Interviewer: What surface of the target does this binder cover?

Designer: It covers a mostly helical face of an Hpt domain-containing protein from Eubacterium, where phenylalanines and leucines form a hydrophobic patch bordered by basic and acidic side chains. All the structures and binding effects we discuss are computed predictions, not measurements.

Interviewer: The target's sequence is: MDILEGLGSIGIDLETVLQRFSNNAALLERFVLKFPKDETYDALKQAVADKDYERIEREAHTLKGTAANLGFDLLSERAAEMVEKVRRNDCADLEPVFEALSEEYGKIIAVIEGKG

The starting design, a 71-residue minibinder, is: SAAERESKRTQRRILRELRRLIRRLQRQGIPALEIQAHGLQLLAKNMEKLSPRVWFYAFGLIQAVVRAAEQ

Predicted starting complex, target first:
């Protein structure tokens, strides 16, 4: 399956993200293939398990930026929600937001690694 | 480890090279989309030398050029 076609099927706006890559699909694919190797998600998951709110904020902020740059807008939105909740000291609702974030992350990884 | 420290030095050098490239092209009046193309080529050339975290950070630096020009 074409990785970029698979990303489009789960809602990623490929036309917009391709523009960032000078409409070079092969180049975009090379960048997308590195995404599962980014340790930020695993660090965020560990920080949530540890209830390390300062680390949650840092890792979520990093993930927000990375996801936005690749056009993973829903993932970026979920990460931004976590950052905002930590900054407001509204940490009781973090786990449901992280679960939604993890679901979107899993869909993206499944496409990139060939399950989709 | 020594290998890890050497890798970090290489990554910092690549980031400095990218920033200098962007700044030089901006001072020459090169359009943002063309600067983006040059930045992406430099980043792709160094793909194996950058950890994923550093690589996506560098990508963000390139995309910021285009966002700034659109304002």
């Amino acid at each position: 399956m074409d990785i970029l076609e698979g990303l489009g099927s789960i809602g990623i706006d490929l036309e917009t993200v391709l523009q960032r890559f000078s409409n070079n699909a092969a180049l975009l694919e090379r960048f997308v293939l590195k995404f599962p190797k980014d340790e930020t998600y695993d660090a965020l998951k560990q920080a949530v398990a540890d209830k390390d709110y300062e680390r949650i904020e840092r890792e979520a902020h990093t993930l927000k930026g990375t996801a936005a740059n690749l056009g993973f807008d829903l993932l970026s939105e979920r990460a931004a929600e976590m950052v905002e909740k930590v900054r407001r000291n509204d940490c009781a609702d973090l786990e449901p937001v992280f679960e939604a974030l993890s679901e979107e992350y899993g869909k993206i990884i499944a496409v990139i690694e060939g399950k989709g | 480890s020594a290998a890890e420290r050497e890798s970090k030095r290489t990554q910092r050098r690549i980031l400095r090279e990218l920033r200098r490239l962007i700044r030089r092209l901006q001072r020459q009046g090169i359009p943002a989309l063309e600067i983006q193309a040059h930045g992406l080529q430099l980043l792709a050339k160094n793909m194996e030398k950058l950890s994923p975290r550093v690589w996506f950070y560098a990508f963000g630096l390139i995309q910021a050029v285009v966002r700034a020009a659109e304002q």

What does R67L do in the binder's third helix?

Designer: R67 only grazes the target's N69, and the substitution is predicted to be neutral. Leucine finds no lasting partner, although the binder's Q36 gains a hydrogen bond to target S22. There is probably little contact to lose here. The parent sequence, meaning the best design so far, stays unchanged.

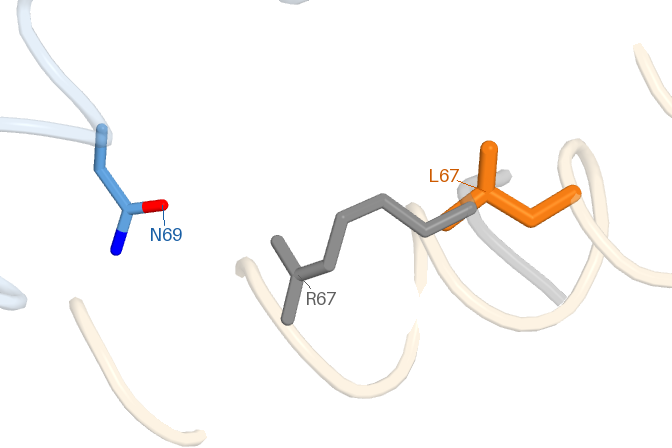
R67L is shown near target N69, with the old side chain gray, the new one orange and target residues blue. Throughout, dashed lines are the polar contacts of just the one model drawn; the description keeps to bonds found in a majority of the models.

Interviewer: What about Q63R, one turn back along that helix?

Designer: Q63 rests against the target's R20. This variant is predicted to bind far better and becomes the parent sequence. The arginine lies against both R20 and N69 of the target. The binder's R67 now hydrogen-bonds to N69 and its F59 reaches target L70, while its L40 loses target L27. The added contacts may outweigh the cost of putting a positive charge beside R20.

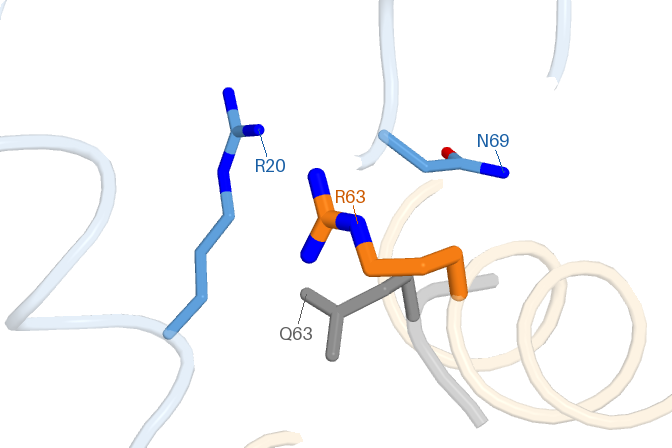
Q63R is shown with target R20 and N69.

Interviewer: And L50V, in the binder's loop?

Designer: L50 hydrogen-bonds through its backbone to the target's K34. Valine is expected to leave affinity about the same, so it is not kept. It makes only glancing contact with K34, which suggests that this hydrogen bond contributes little.

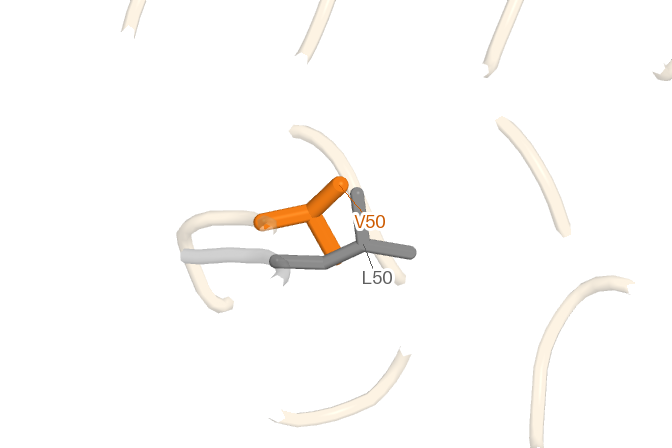
L50V is shown, with no target residue near enough to draw.

Interviewer: How does R53N fare?

Designer: R53, early in the binder's third helix, forms salt bridges with target E39 and E59. The substitution is predicted to be deleterious, and arginine stays. Asparagine merely brushes target D38 and E39, and the binder's P52 loses its contact with D38. Removing a positive charge beside this acidic cluster is the likely cost.

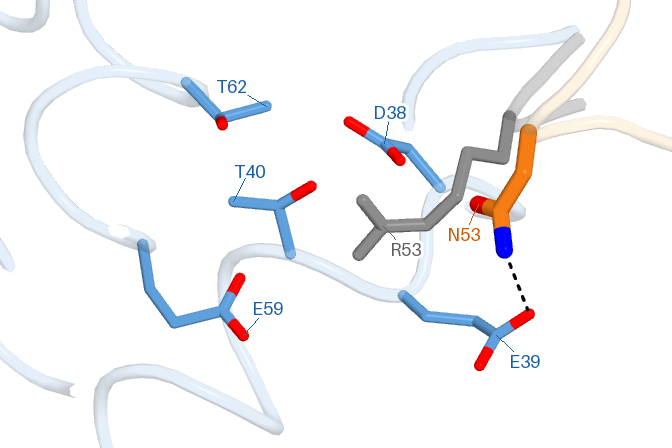
R53N is shown with target D38, E39, T40, E59 and T62.

Interviewer: What happens with A44W in the second helix?

Designer: The backbone of A44 hydrogen-bonds to the target's R30. The variant is predicted to bind worse and is dropped. Tryptophan lies against target L27 and R30, but the binder's M47 loses its backbone hydrogen bond to target K34, and its F59 loses target L70. The large ring may shift how the helices sit on the surface.

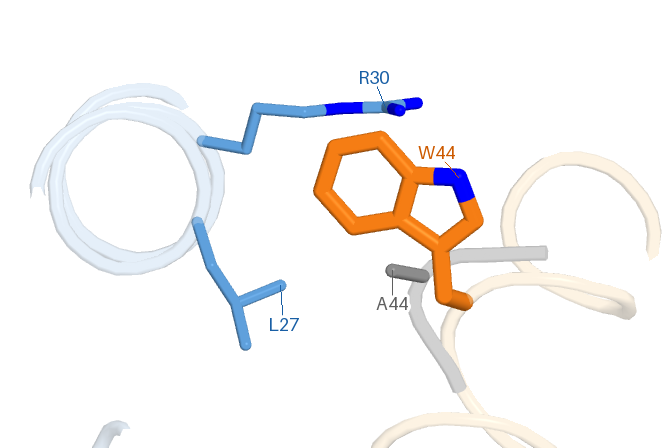
A44W is shown beside target L27 and R30.

Interviewer: And L40V, in the same helix?

Designer: L40 touches F21 and F31 in the target's hydrophobic patch. Valine is expected to enhance affinity, and it joins the parent sequence. It contacts target L27 and F31, and the binder's M47 now reaches F31 too. Meanwhile, binder Q36 loses its hydrogen bond to the backbone of target R20, and binder F59 loses target L70. A shorter hydrophobic side chain may let its neighbours settle around F31.

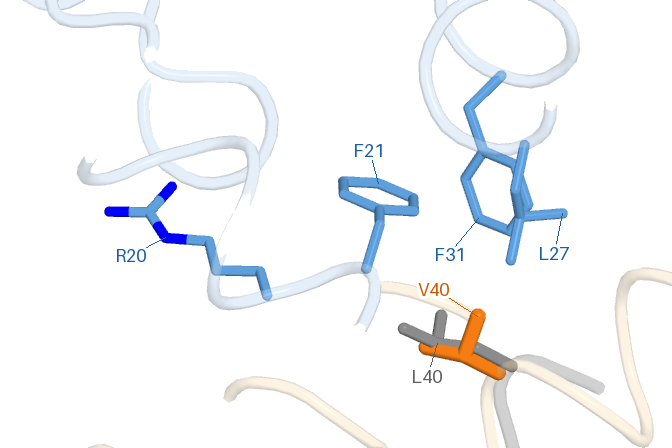
L40V is shown with target R20, F21, L27 and F31.

Interviewer: What does R53K do?

Designer: In this parent sequence, R53 makes a salt bridge with target E59. Lysine is predicted to be neutral, so arginine is retained. The salt bridge disappears, and lysine only skims target D38. Set beside the asparagine result, this suggests that positive charge near the acidic cluster matters more than one particular pairing.

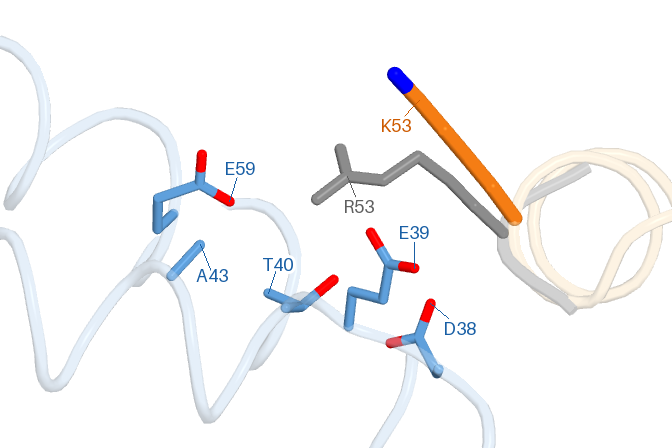
R53K is shown with target D38, E39, T40, A43 and E59.

Interviewer: How about Q36M, in the second helix?

Designer: Q36 leans on the target's R20. Methionine is expected to reduce affinity sharply and is rejected. It still touches R20, and binder R63 gains a hydrogen bond to target N69, but binder L43 loses target F31. A polar amide may suit this edge of the site better than a hydrophobic chain, though the contacts don't account for so large an effect.

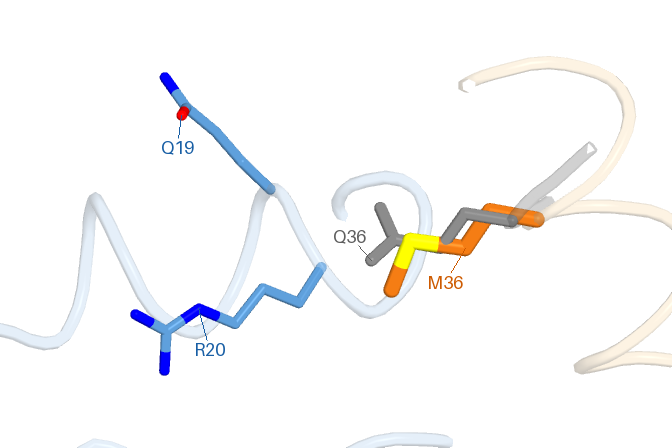
Q36M is shown beside target Q19 and R20.

Interviewer: What is predicted for F56H?

Designer: F56, on the binder's third helix, nestles among target K34, F35, D38, T66 and L70. The variant is predicted to bind far worse, so phenylalanine stays. Histidine touches T66 and hydrogen-bonds to D38 and, through its backbone, to target N69. Binder V40 and F59 lose target F31, and binder R63 no longer rests on N69, although binder A44 gains F31 and binder W55 gains L70. The new hydrogen bonds apparently cannot make up for putting a smaller, more polar ring in a largely hydrophobic pocket.

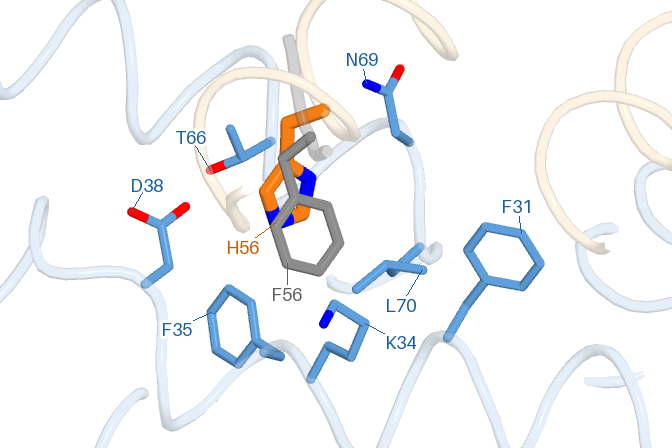
F56H is shown among target F31, K34, F35, D38, T66, N69 and L70.

Interviewer: And R53F?

Designer: This replaces the arginine paired with target E59. The predicted effect is deleterious, and the parent sequence stands. Phenylalanine hardly reaches target D38 and has no charge to offer. Both uncharged replacements fare worse while lysine is tolerated, which supports the idea that charge is what counts here.

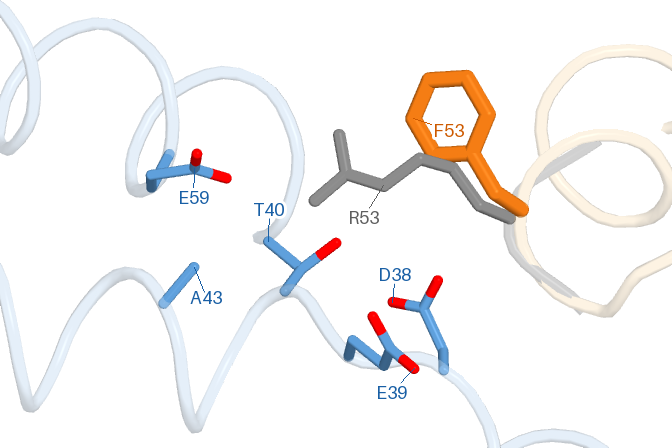
R53F is shown with target D38, E39, T40, A43 and E59.

Interviewer: What about W55L, also in the third helix?

Designer: W55 lies against the target's F31 and K34. Leucine is predicted to be strongly beneficial and is carried into the parent sequence. It touches the same residues, so the contacts don't explain the gain. Perhaps a smaller hydrophobic side chain fits this space with less strain.

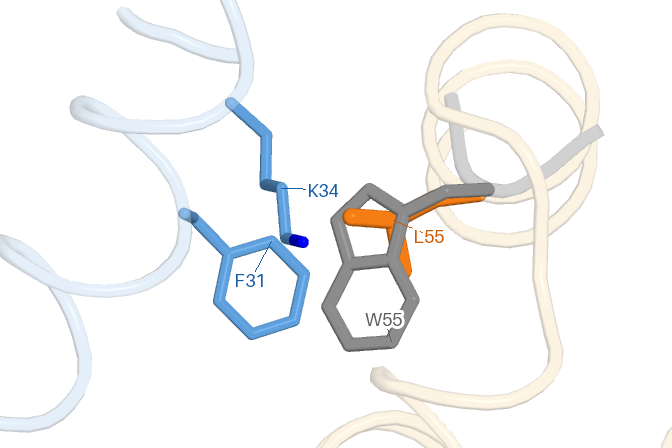
W55L is shown against target F31 and K34.

Interviewer: How does Q36R compare with that parent sequence?

Designer: Q36 still sits against target R20. With arginine, predicted binding is far worse, and glutamine remains. The new residue touches R20 and hydrogen-bonds to the backbone of target Q19. Binder R63 gains a hydrogen bond to target N69 as binder R67 loses one. Repulsion from R20 could contribute, but it cannot explain the methionine result, so a need for glutamine's size and polarity seems more plausible.

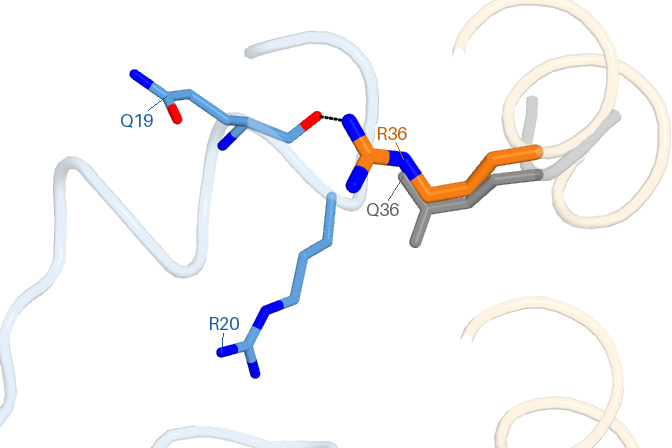
Q36R is shown beside target Q19 and R20.

Interviewer: What does F59G do?

Designer: From the binder's third helix, F59 spans target F21, F31 and N69. A large loss of affinity is expected, and the substitution is discarded. Glycine scarcely meets N69. Binder R63 loses target R20 and binder R67 loses its hydrogen bond to N69, while the backbone of binder F56 gains one. Removing the ring probably leaves a gap over the hydrophobic patch, and glycine may also loosen the helix.

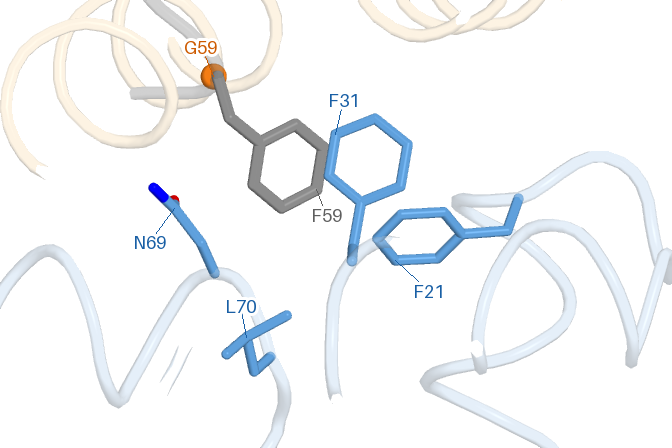
F59G is shown with target F21, F31, N69 and L70.

Interviewer: And P52Y?

Designer: P52 sits at the start of the binder's third helix, against target K37 and D38. Tyrosine is predicted to be strongly deleterious, so proline is kept. The new ring retains both contacts and adds target K34, leaving the loss unexplained by contacts alone. Proline often suits a helix's first turn, and a bulky replacement may disturb that geometry.

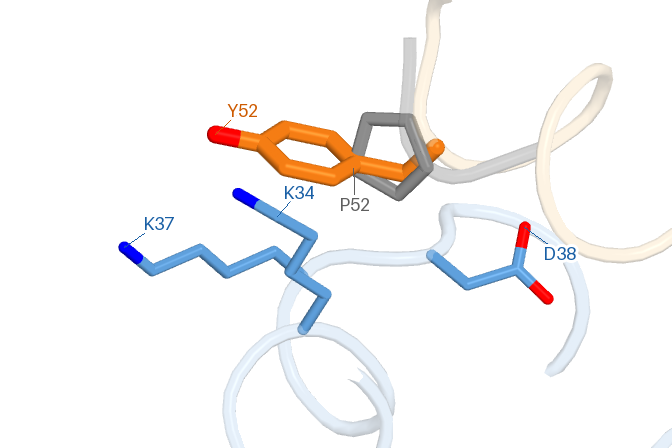
P52Y is shown with target K34, K37 and D38.

Interviewer: What happens with F56Y?

Designer: F56 now contacts target F31, K34, F35, D38, T66 and L70. The variant is predicted to bind about as well as the parent sequence and is not adopted. Tyrosine preserves most of that packing and hydrogen-bonds to the backbone of target F31 and F35. Unlike histidine, it keeps the six-membered ring, and those bonds may just repay the cost of burying its hydroxyl.

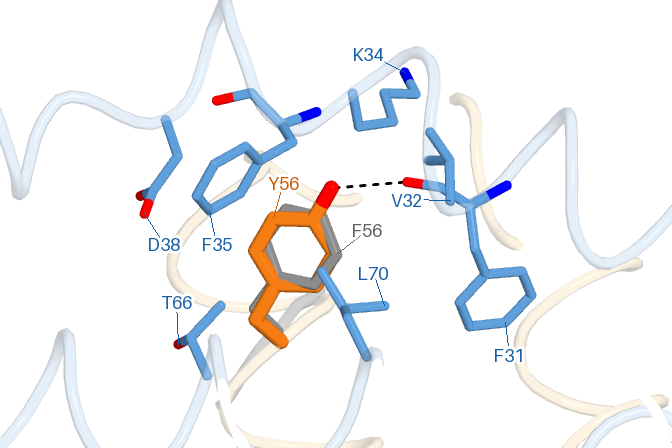
F56Y is shown among target F31, V32, K34, F35, D38, T66 and L70.

Interviewer: What about Q36W?

Designer: Q36 again has target R20 as its partner. Tryptophan is expected to reduce affinity greatly and is not kept. It lies against target R20 and F21 and hydrogen-bonds to the backbone of R20. However, binder R63 loses R20, and binder R67 loses its hydrogen bond to target N69. Together with methionine and arginine, it points toward a modest, neutral, polar side chain here, though the cause remains uncertain.

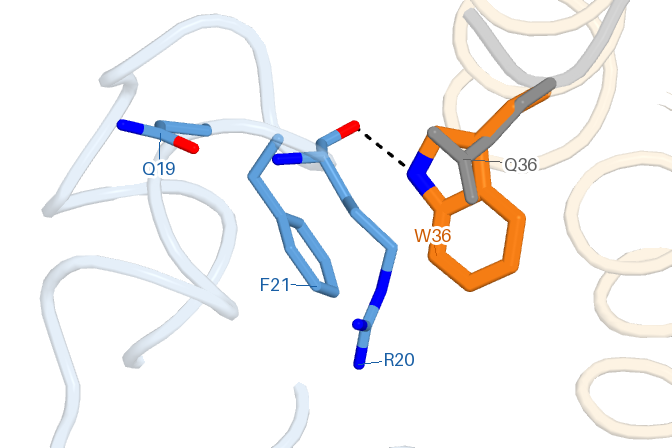
Q36W is shown with target Q19, R20 and F21.

Interviewer: Which design comes out best overall?

Designer: The one carrying Q63R, L40V and W55L. It is predicted to bind far better than the starting design, and its interface is modelled with confidence. Its sequence is: SAAERESKRTQRRILRELRRLIRRLQRQGIPALEIQAHGVQLLAKNMEKLSPRVLFYAFGLIRAVVRAAEQ

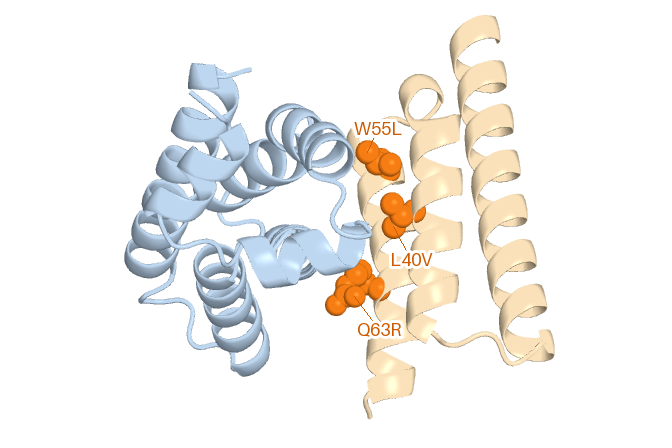
The whole complex is shown with the target pale blue, the binder pale orange and the side chains changed by L40V, W55L and Q63R as orange spheres.

Interviewer: So what does this target want from a binder?

Designer: The predictions favor well-fitted hydrophobic cover around the target's F31, supplied by the binder's V40, L43, M47, L55, F56 and F59. Position 56 accepts phenylalanine or tyrosine, and 59 does far better with its ring than without. At 40 and 55, the smaller valine and leucine are preferred over the starting residues.

Around the rim, they favor glutamine at binder position 36, proline at 52, a positive side chain at 53 facing target E39 and E59, and arginine at 63 against target R20 and N69. Binder positions 50 and 67 each tolerate the one substitution tried.

They argue against histidine at 56, glycine at 59, an uncharged residue at 53, methionine or arginine at 36, and large aromatic rings at 36, 44 or 52, even when those rings touch more of the target.